Biochemist: What surface of the target does this binder cover?

Structural biologist: The target is a UspA domain-containing protein from Eggerthellaceae. The binder, a 70-residue miniprotein, covers an exposed strand edge, a neighbouring helix and some arginine-rich loops. All the structures and binding outcomes here are computed, and none has been measured.

Biochemist: The target sequence is: MGIGGRRVFAALDETPAREAVARAALELAEDSGGHLLFGHIADALSREAAMTDLEALRRSAEERLEHHLADVLKAARGSRRLASFELIVEAGPAAQTVVRSLMLPFEPDLVVCGRCREARLHCRIATGVGAALLRAAPCSVLIVEGARRNGRA

The starting binder, our first baseline, is: MSEEEIQEALLRLKVELLDDFLDFLRDRGFIIYAVEAKADGDYVDLIVFFTGGSYEELREAYQEFLEENR

The two are predicted to dock like this:
């Protein structure tokens, strides 16, 4: 591993912001020839979790991410600029699990997460997972907006 | 159509207000590309990367937001 390579952790959720987060993290990791971890927690407290076991919950969440992020995952897996890449999906209490099982063990020097503009979406930073990441991160957190680019006039 | 040059503003506010603040800026026509954040207790130090207004206009909006949310 090169001294100049970055360790970028992308905290992915199942909101519209997830692709913006993944792409920003990929670009930043590639720009430094660094290490990239895409992490997601299938929430053990969700309604879905009440209807299945944890492994099925984890697998279903992973399948949805593979589907919705297919293009960026293909780019990350095929990248000749990354020192390493991994997608890890675990099941558990989302805020605790993302910090203790994914972010901190990875030892990131940059965390990337997202938010959406619409209040009814579950991609706000100041609650739950986002707040936990901000408070526990050993480094700065880059928050990207999941909104589309403004249209041309 | 060309893109404007992205500007930076260094700000500080309570973590609990972060999302409302970013929504407030967007409602005023700023385009927020990203925010770099570092937590400091109940506060967060931010670098806001934006276009859609001047730095001075963003500072004025920030002060207005703080006054409304005291």
């Amino acid at each position: 591993m090169g001294i100049g390579g970055r360790r970028v952790f992308a905290a992915l959720d199942e909101t519209p912001a997830r692709e913006a987060v993944a792409r920003a993290a990929l670009e930043l990791a590639e720009d430094s020839g660094g290490h990239l971890l895409f992490g997601h927690i299938a929430d053990a407290l969700s309604r879905e979790a009440a209807m299945t076991d944890l492994e099925a919950l984890r697998r279903s969440a992973e399948e949805r991410l593979e589907h919705h992020l297919a293009d960026v995952l293909k780019a990350a897996r095929g990248s000749r600029r990354l020192a390493s890449f991994e997608l890890i999906v675990e099941a558990g209490p989302a805020a605790q699990t993302v910090v203790r099982s994914l972010m901190l063990p990875f030892e990131p020097d940059l965390v990337v997460c997202g938010r959406c503009r619409e209040a009814r979406l579950h991609c706000r930073i100041a609650t739950g997972v986002g707040a936990a990441l901000l408070r526990a991160a050993p480094c700065s957190v880059l928050i990207v907006e999941g909104a589309r680019r403004n249209g041309r006039a | 159509m060309s893109e404007e040059e992205i500007q930076e503003a260094l700000l500080r506010l309570k973590v609990e207000l972060l999302d409302d603040f970013l929504d407030f800026l967007r409602d005023r026509g700023f385009i927020i590309y990203a925010v770099e954040a570092k937590a400091d207790g109940d506060y967060v130090d931010l670098i806001v990367f934006f276009t859609g207004g001047s730095y001075e206009e963003l500072r004025e909006a920030y002060q207005e937001f703080l006054e409304e949310n005291r």

Replacements are always in the binder, and residues numbered above 70 are the target's. Is binding lost with D23→W + A37→R?

Structural biologist: Yes, predicted binding falls sharply, so the baseline stays. D23, in the first helix, forms salt bridges with target R115 and R124, while A37, in the second strand, pairs its backbone with V141. The variant has no reliable docked position. Lost charge pairing or added bulk could be responsible.

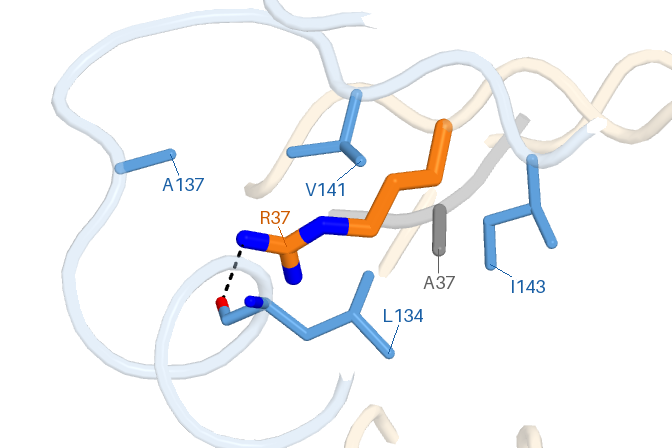
Binder A37→R near target L134, A137, V141 and I143, with the old side chain gray, the new one orange and target residues blue. Dashes in these pictures mark polar contacts in a single prediction; the text goes by what most predictions agree on, which may be fewer bonds.

Biochemist: What would you anticipate from I31→N?

Structural biologist: Essentially no predicted change, and I31 stays. Neither side chain makes lasting contact from this strand position, although D19 loses a backbone hydrogen bond to R115.

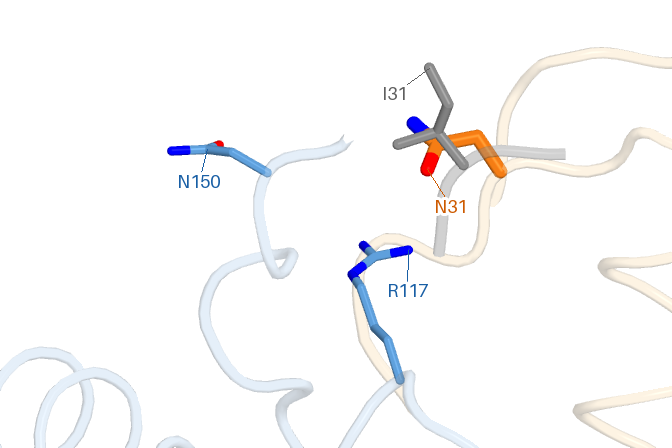
Binder I31→N with target R117 and N150.

Biochemist: How does M1→N + D19→S compare with the baseline?

Structural biologist: It is predicted to bind worse and is dropped. Position 1 has no steady contact either way. D19, however, forms a salt bridge with R115, rests against R124 and I125, and hydrogen-bonds to the backbone of I125 and A126. Serine trades that network for a hydrogen bond to T127, making it the likelier cause.

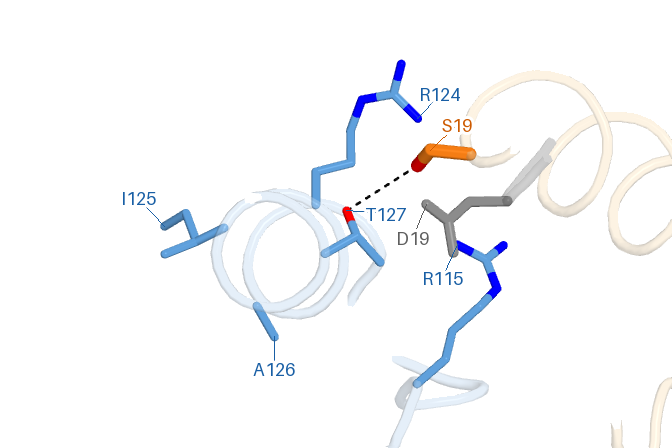
Binder D19→S with target R115, R124, I125, A126 and T127.

Biochemist: Explain what A34→V does to binding.

Structural biologist: It greatly impairs predicted binding, so A34 stays. Alanine only grazes L142 and I143. Valine presses against I143 and takes over the backbone pairing that binder V35 had with it. That suggests the larger side chain pushes the strands out of register.

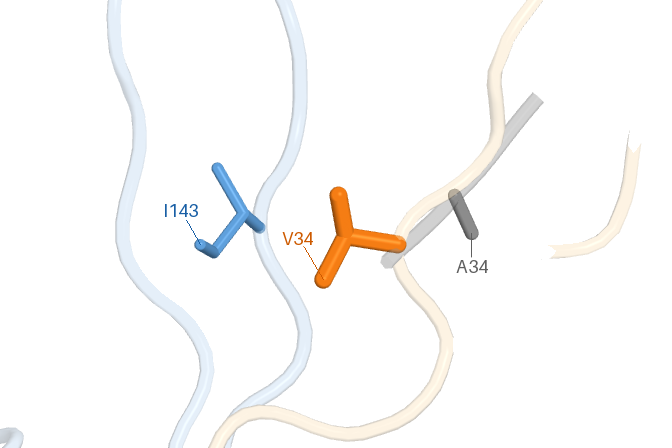
Binder A34→V by target I143, with the old binder laid onto the new pose.

Biochemist: Does E16→L improve affinity?

Structural biologist: No, predicted affinity is steady, and we keep E16. Both side chains merely brush A126 from the first helix, so leucine apparently finds little to bury itself against.

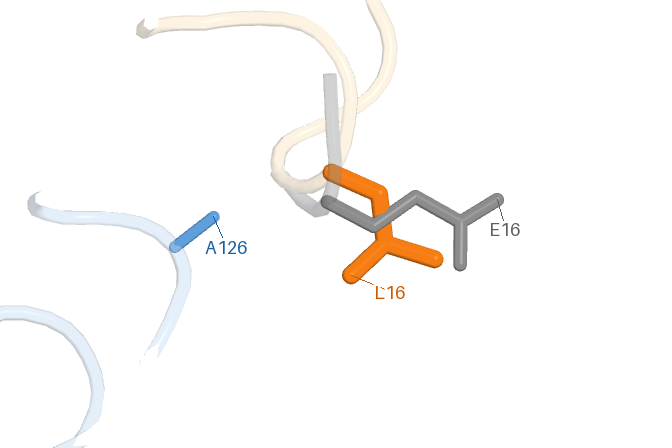
Binder E16→L with target A126.

Biochemist: Is binding lost with V15→L + V35→L + D42→E?

Structural biologist: No, it is preserved in the prediction, and the baseline stands. L15 reaches R135, L35 adds side-chain contact with I143 while keeping its backbone pairing, and E42 retains the loop's salt bridge to R135. Y33 also pairs with the backbone of E145, but E36 loses its hydrogen bond to S140.

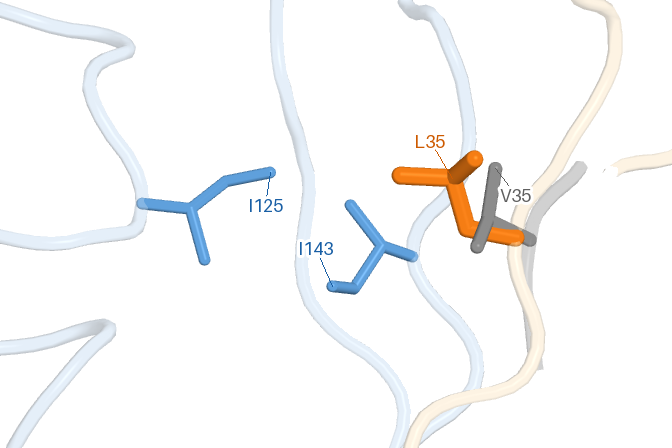
Binder V35→L with target I125 and I143.

Biochemist: What would you expect from I31→T + I32→H + G41→Y?

Structural biologist: A predicted decline, so none is kept. Positions 31 and 32 lack stable contacts before and after, while replacing G41 loses a backbone hydrogen bond to R135. Glycine may allow a loop shape that tyrosine disfavors, though the strand replacements could also contribute. New contacts elsewhere, including a salt bridge from D27 to R117, don't compensate.

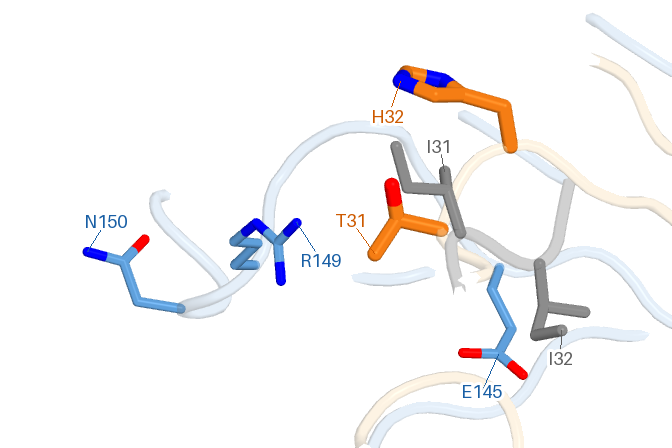
Binder I31→T + I32→H with target E145, R149 and N150.

Biochemist: How does the binder compare after E36→L?

Structural biologist: It is predicted to bind better and becomes the baseline. Glutamate at this strand position hydrogen-bonds to S140. Leucine gives up that bond but lies against both S140 and L142. Covering the hydrophobic L142 is probably worth more than an exposed polar contact that competes with water.

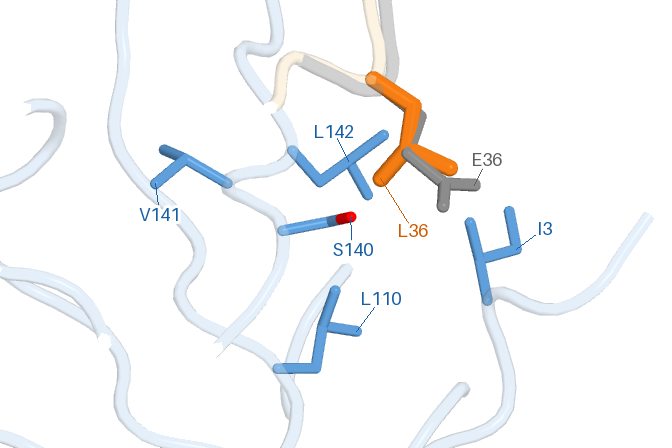
Binder E36→L with target I3, L110, S140, V141 and L142.

Biochemist: What does V15→N + D19→M do?

Structural biologist: It impairs predicted binding and is set aside. N15 loses valine's contact with L134. M19 still touches R115, but cannot form the salt bridge or aspartate's hydrogen bonds to the I125 and A126 backbone. The binder shifts, and D20 and D23 both lose their salt bridges to R124. As with the serine variant, this suggests D19 anchors the helix.

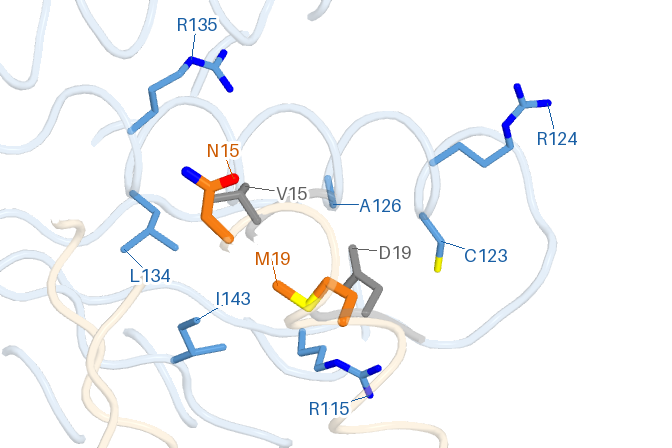
Binder V15→N + D19→M with target R115, C123, R124, A126, L134, R135 and I143.

Biochemist: Does V15→I + A37→E raise affinity?

Structural biologist: No, predicted affinity drops steeply, and the baseline holds. I15 meets A126 and R135 instead of L134. E37 hydrogen-bonds to S140, but the backbone pairing with V141 disappears, as do the contacts of L36 with L142 and A39 with L134. I suspect glutamate disrupts the paired strands, though it isn't isolated here.

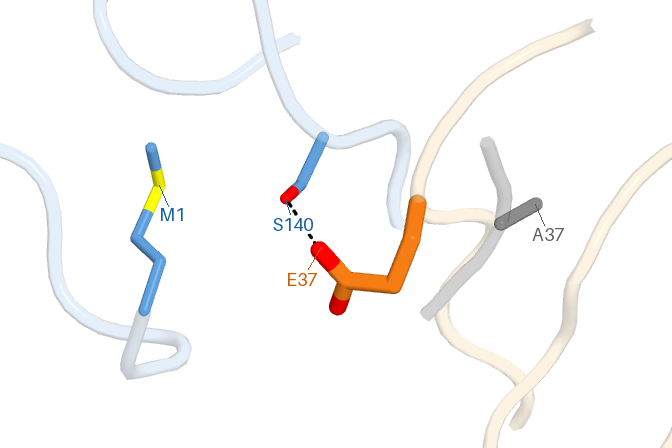
Binder A37→E with target M1 and S140, the old binder laid onto the new pose.

Biochemist: Is binding lost with V15→I + E16→D + I32→V?

Structural biologist: No, the prediction shows a gain, and all three enter the baseline. I15 keeps valine's contact with L134 and extends to R135. D16 forms a salt bridge with R135, where glutamate only skimmed A126, and V32 settles against E145, which isoleucine didn't hold. Meanwhile R26 exchanges its salt bridge with E145 for a hydrogen bond to the R117 backbone. No single replacement can take the credit, but I15 now looks an unlikely cause of the previous decline.

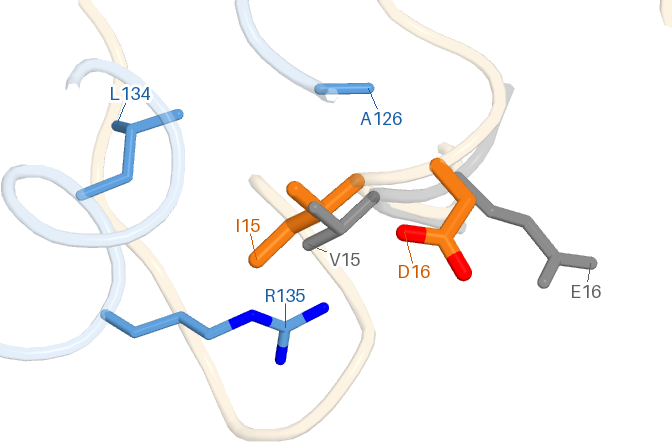
Binder V15→I + E16→D with target A126, L134 and R135.

Biochemist: What would you anticipate from I15→D + Y33→W?

Structural biologist: Essentially no predicted change, so neither is adopted. D15 loses isoleucine's hold on L134 and R135, and the salt bridges from D16 and D42 to R135 go too. W33 keeps the backbone pairing with E145 but loses tyrosine's contact with R149. The contacts don't explain why these losses cost so little.

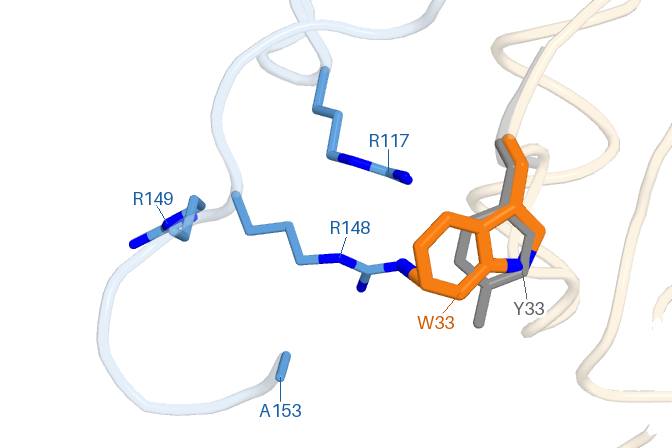
Binder Y33→W with target R117, R148, R149 and A153.

Biochemist: How does R26→Q + V44→A compare with the baseline?

Structural biologist: It binds better in the model, and both are carried forward. R26 hydrogen-bonds to the R117 backbone but puts positive charge close to R115. Neutral glutamine hydrogen-bonds to E145 instead. Nearby, D23 now touches R117 and D27 forms a salt bridge with it. In the third strand, A44 largely gives up valine's contact with L134, while A34 gains contact with L142. Relief of charge repulsion is plausible, although the two replacements aren't separated.

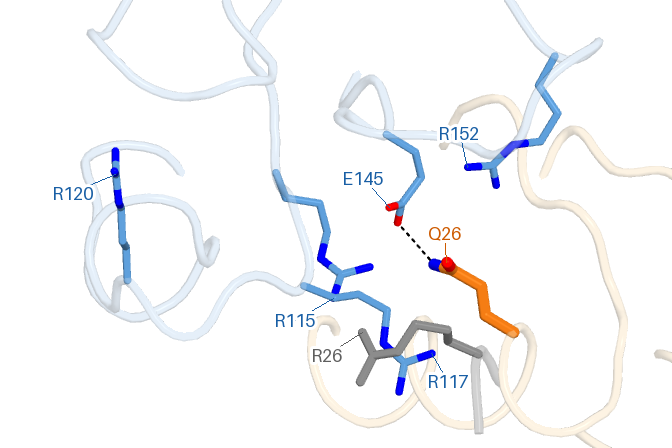
Binder R26→Q with target R115, R117, R120, E145 and R152.

Biochemist: Explain the effect of A37→L.

Structural biologist: It severely impairs predicted binding, so A37 stays. Like alanine, leucine touches L134 and pairs with the V141 backbone. The losses are farther off: D23 and D27 let go of R117, and Q26 of E145. Perhaps extra bulk here pries the helix away, which would make size a problem even without charge.

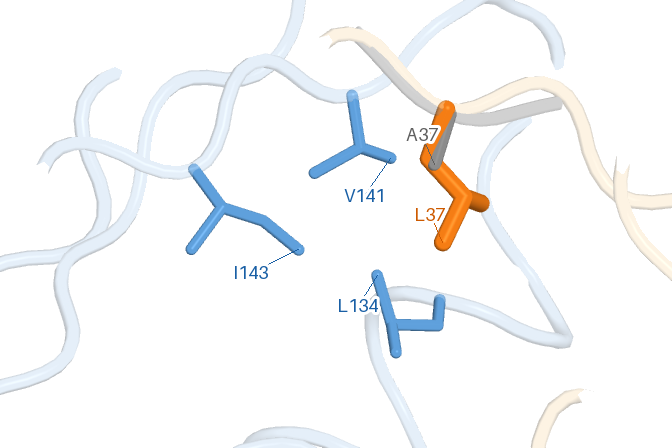
Binder A37→L with target L134, V141 and I143.

Biochemist: Does I31→L improve affinity?

Structural biologist: No, computed affinity is steady, and I31 remains. Isoleucine now rests against R152, whereas leucine only grazes R148. As with asparagine earlier, this position seems to contribute little.

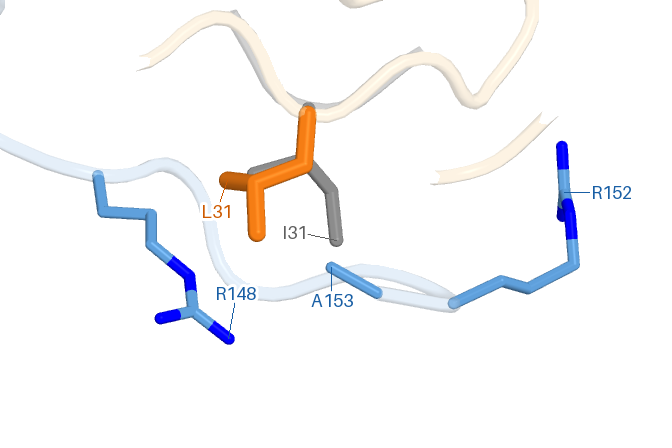
Binder I31→L with target R148, R152 and A153.

Biochemist: Is binding lost with Y33→P + L36→I + A37→R?

Structural biologist: Yes, predicted binding declines heavily, and the baseline is retained. P33 keeps the pairing with E145 but loses tyrosine's contacts with R148. I36 touches L142, whereas leucine also reaches target I3 and S140. R37 still pairs with V141 and adds a hydrogen bond to the L134 backbone, but the binder shifts and I15 loses L134 and R135. Crowding at position 37 again seems likely.

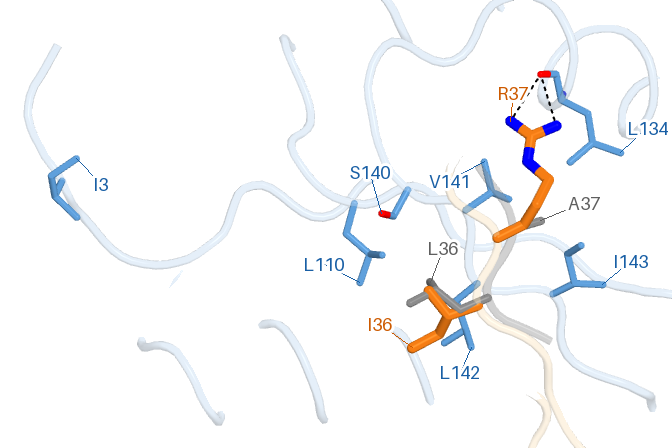
Binder L36→I + A37→R with target I3, L110, L134, S140, V141, L142 and I143.

Biochemist: What would you expect from M1→N alone?

Structural biologist: Essentially no predicted change, and M1 stays. Methionine only brushes N150, and asparagine makes no lasting contact. That strengthens the case against D19→S in the earlier pair.

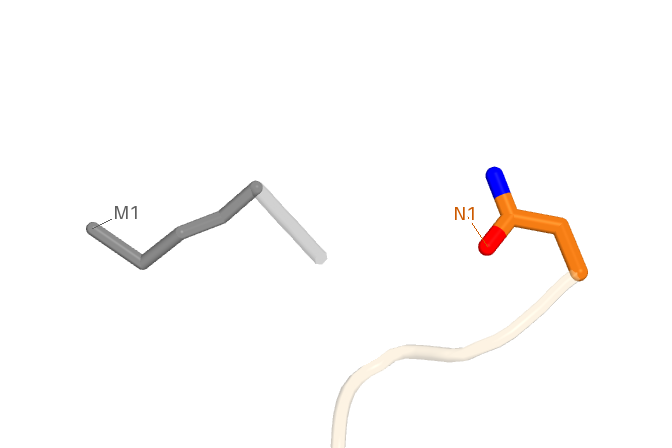
Binder M1→N, with the old binder laid onto the new pose and no target residue close enough to draw.

Biochemist: How does Y33→P alone compare with the baseline?

Structural biologist: It is predicted to bind comparably, and Y33 is kept. The contacts with R148 vanish, but the backbone pairing with E145 survives, presumably through the carbonyl, since proline has no amide hydrogen. So proline alone is unlikely to explain the decline seen with L36→I + A37→R.

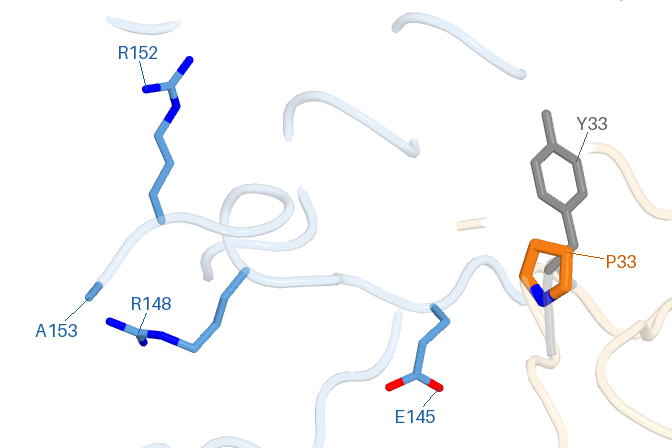
Binder Y33→P with target E145, R148, R152 and A153.

Biochemist: Which design is best overall?

Structural biologist: The one carrying V15→I + E16→D + R26→Q + I32→V + E36→L + V44→A. It is predicted to bind far better than the start, with a confidently modelled interface.

Its sequence is: MSEEEIQEALLRLKIDLLDDFLDFLQDRGFIVYAVLAKADGDYADLIVFFTGGSYEELREAYQEFLEENR

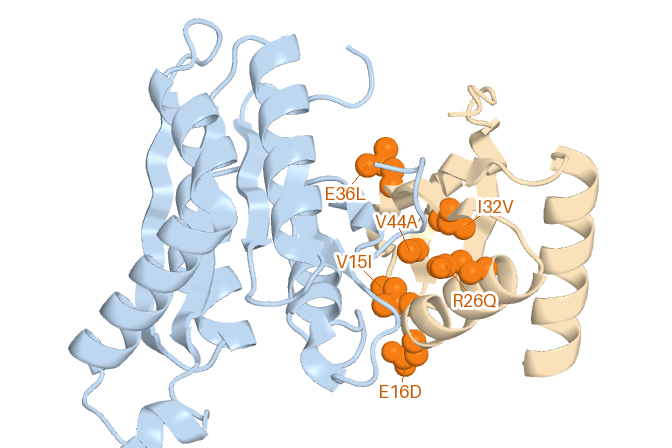
The final complex, with the target pale blue, the binder pale orange and side chains that differ from the start as orange spheres.

Biochemist: What does this target want from a binder?

Structural biologist: The predictions favor an acidic helix beside a well-seated strand. In the helix, D19 appears central, engaging R115 and the I125 and A126 backbone, while D20, D23 and D27 complement the arginines R115, R117 and R124. Neutral glutamine at 26 suits that positive patch, though its benefit appears only alongside V44→A. Binder I15, D16 and D42 meet the L134 and R135 region, but those contacts seem more dispensable.

Along the strand, binder positions 33, 35 and 37 pair with the backbone of target E145, I143 and V141. The predictions favor hydrophobic leucine at 36, covering L142, and small alanines at 34 and 37. Positions 1, 31 and 33 tolerate the side chains tried. Avoid giving up D19, be cautious with G41, and above all avoid enlarging A34 or A37: every variant that does so is predicted to bind far worse.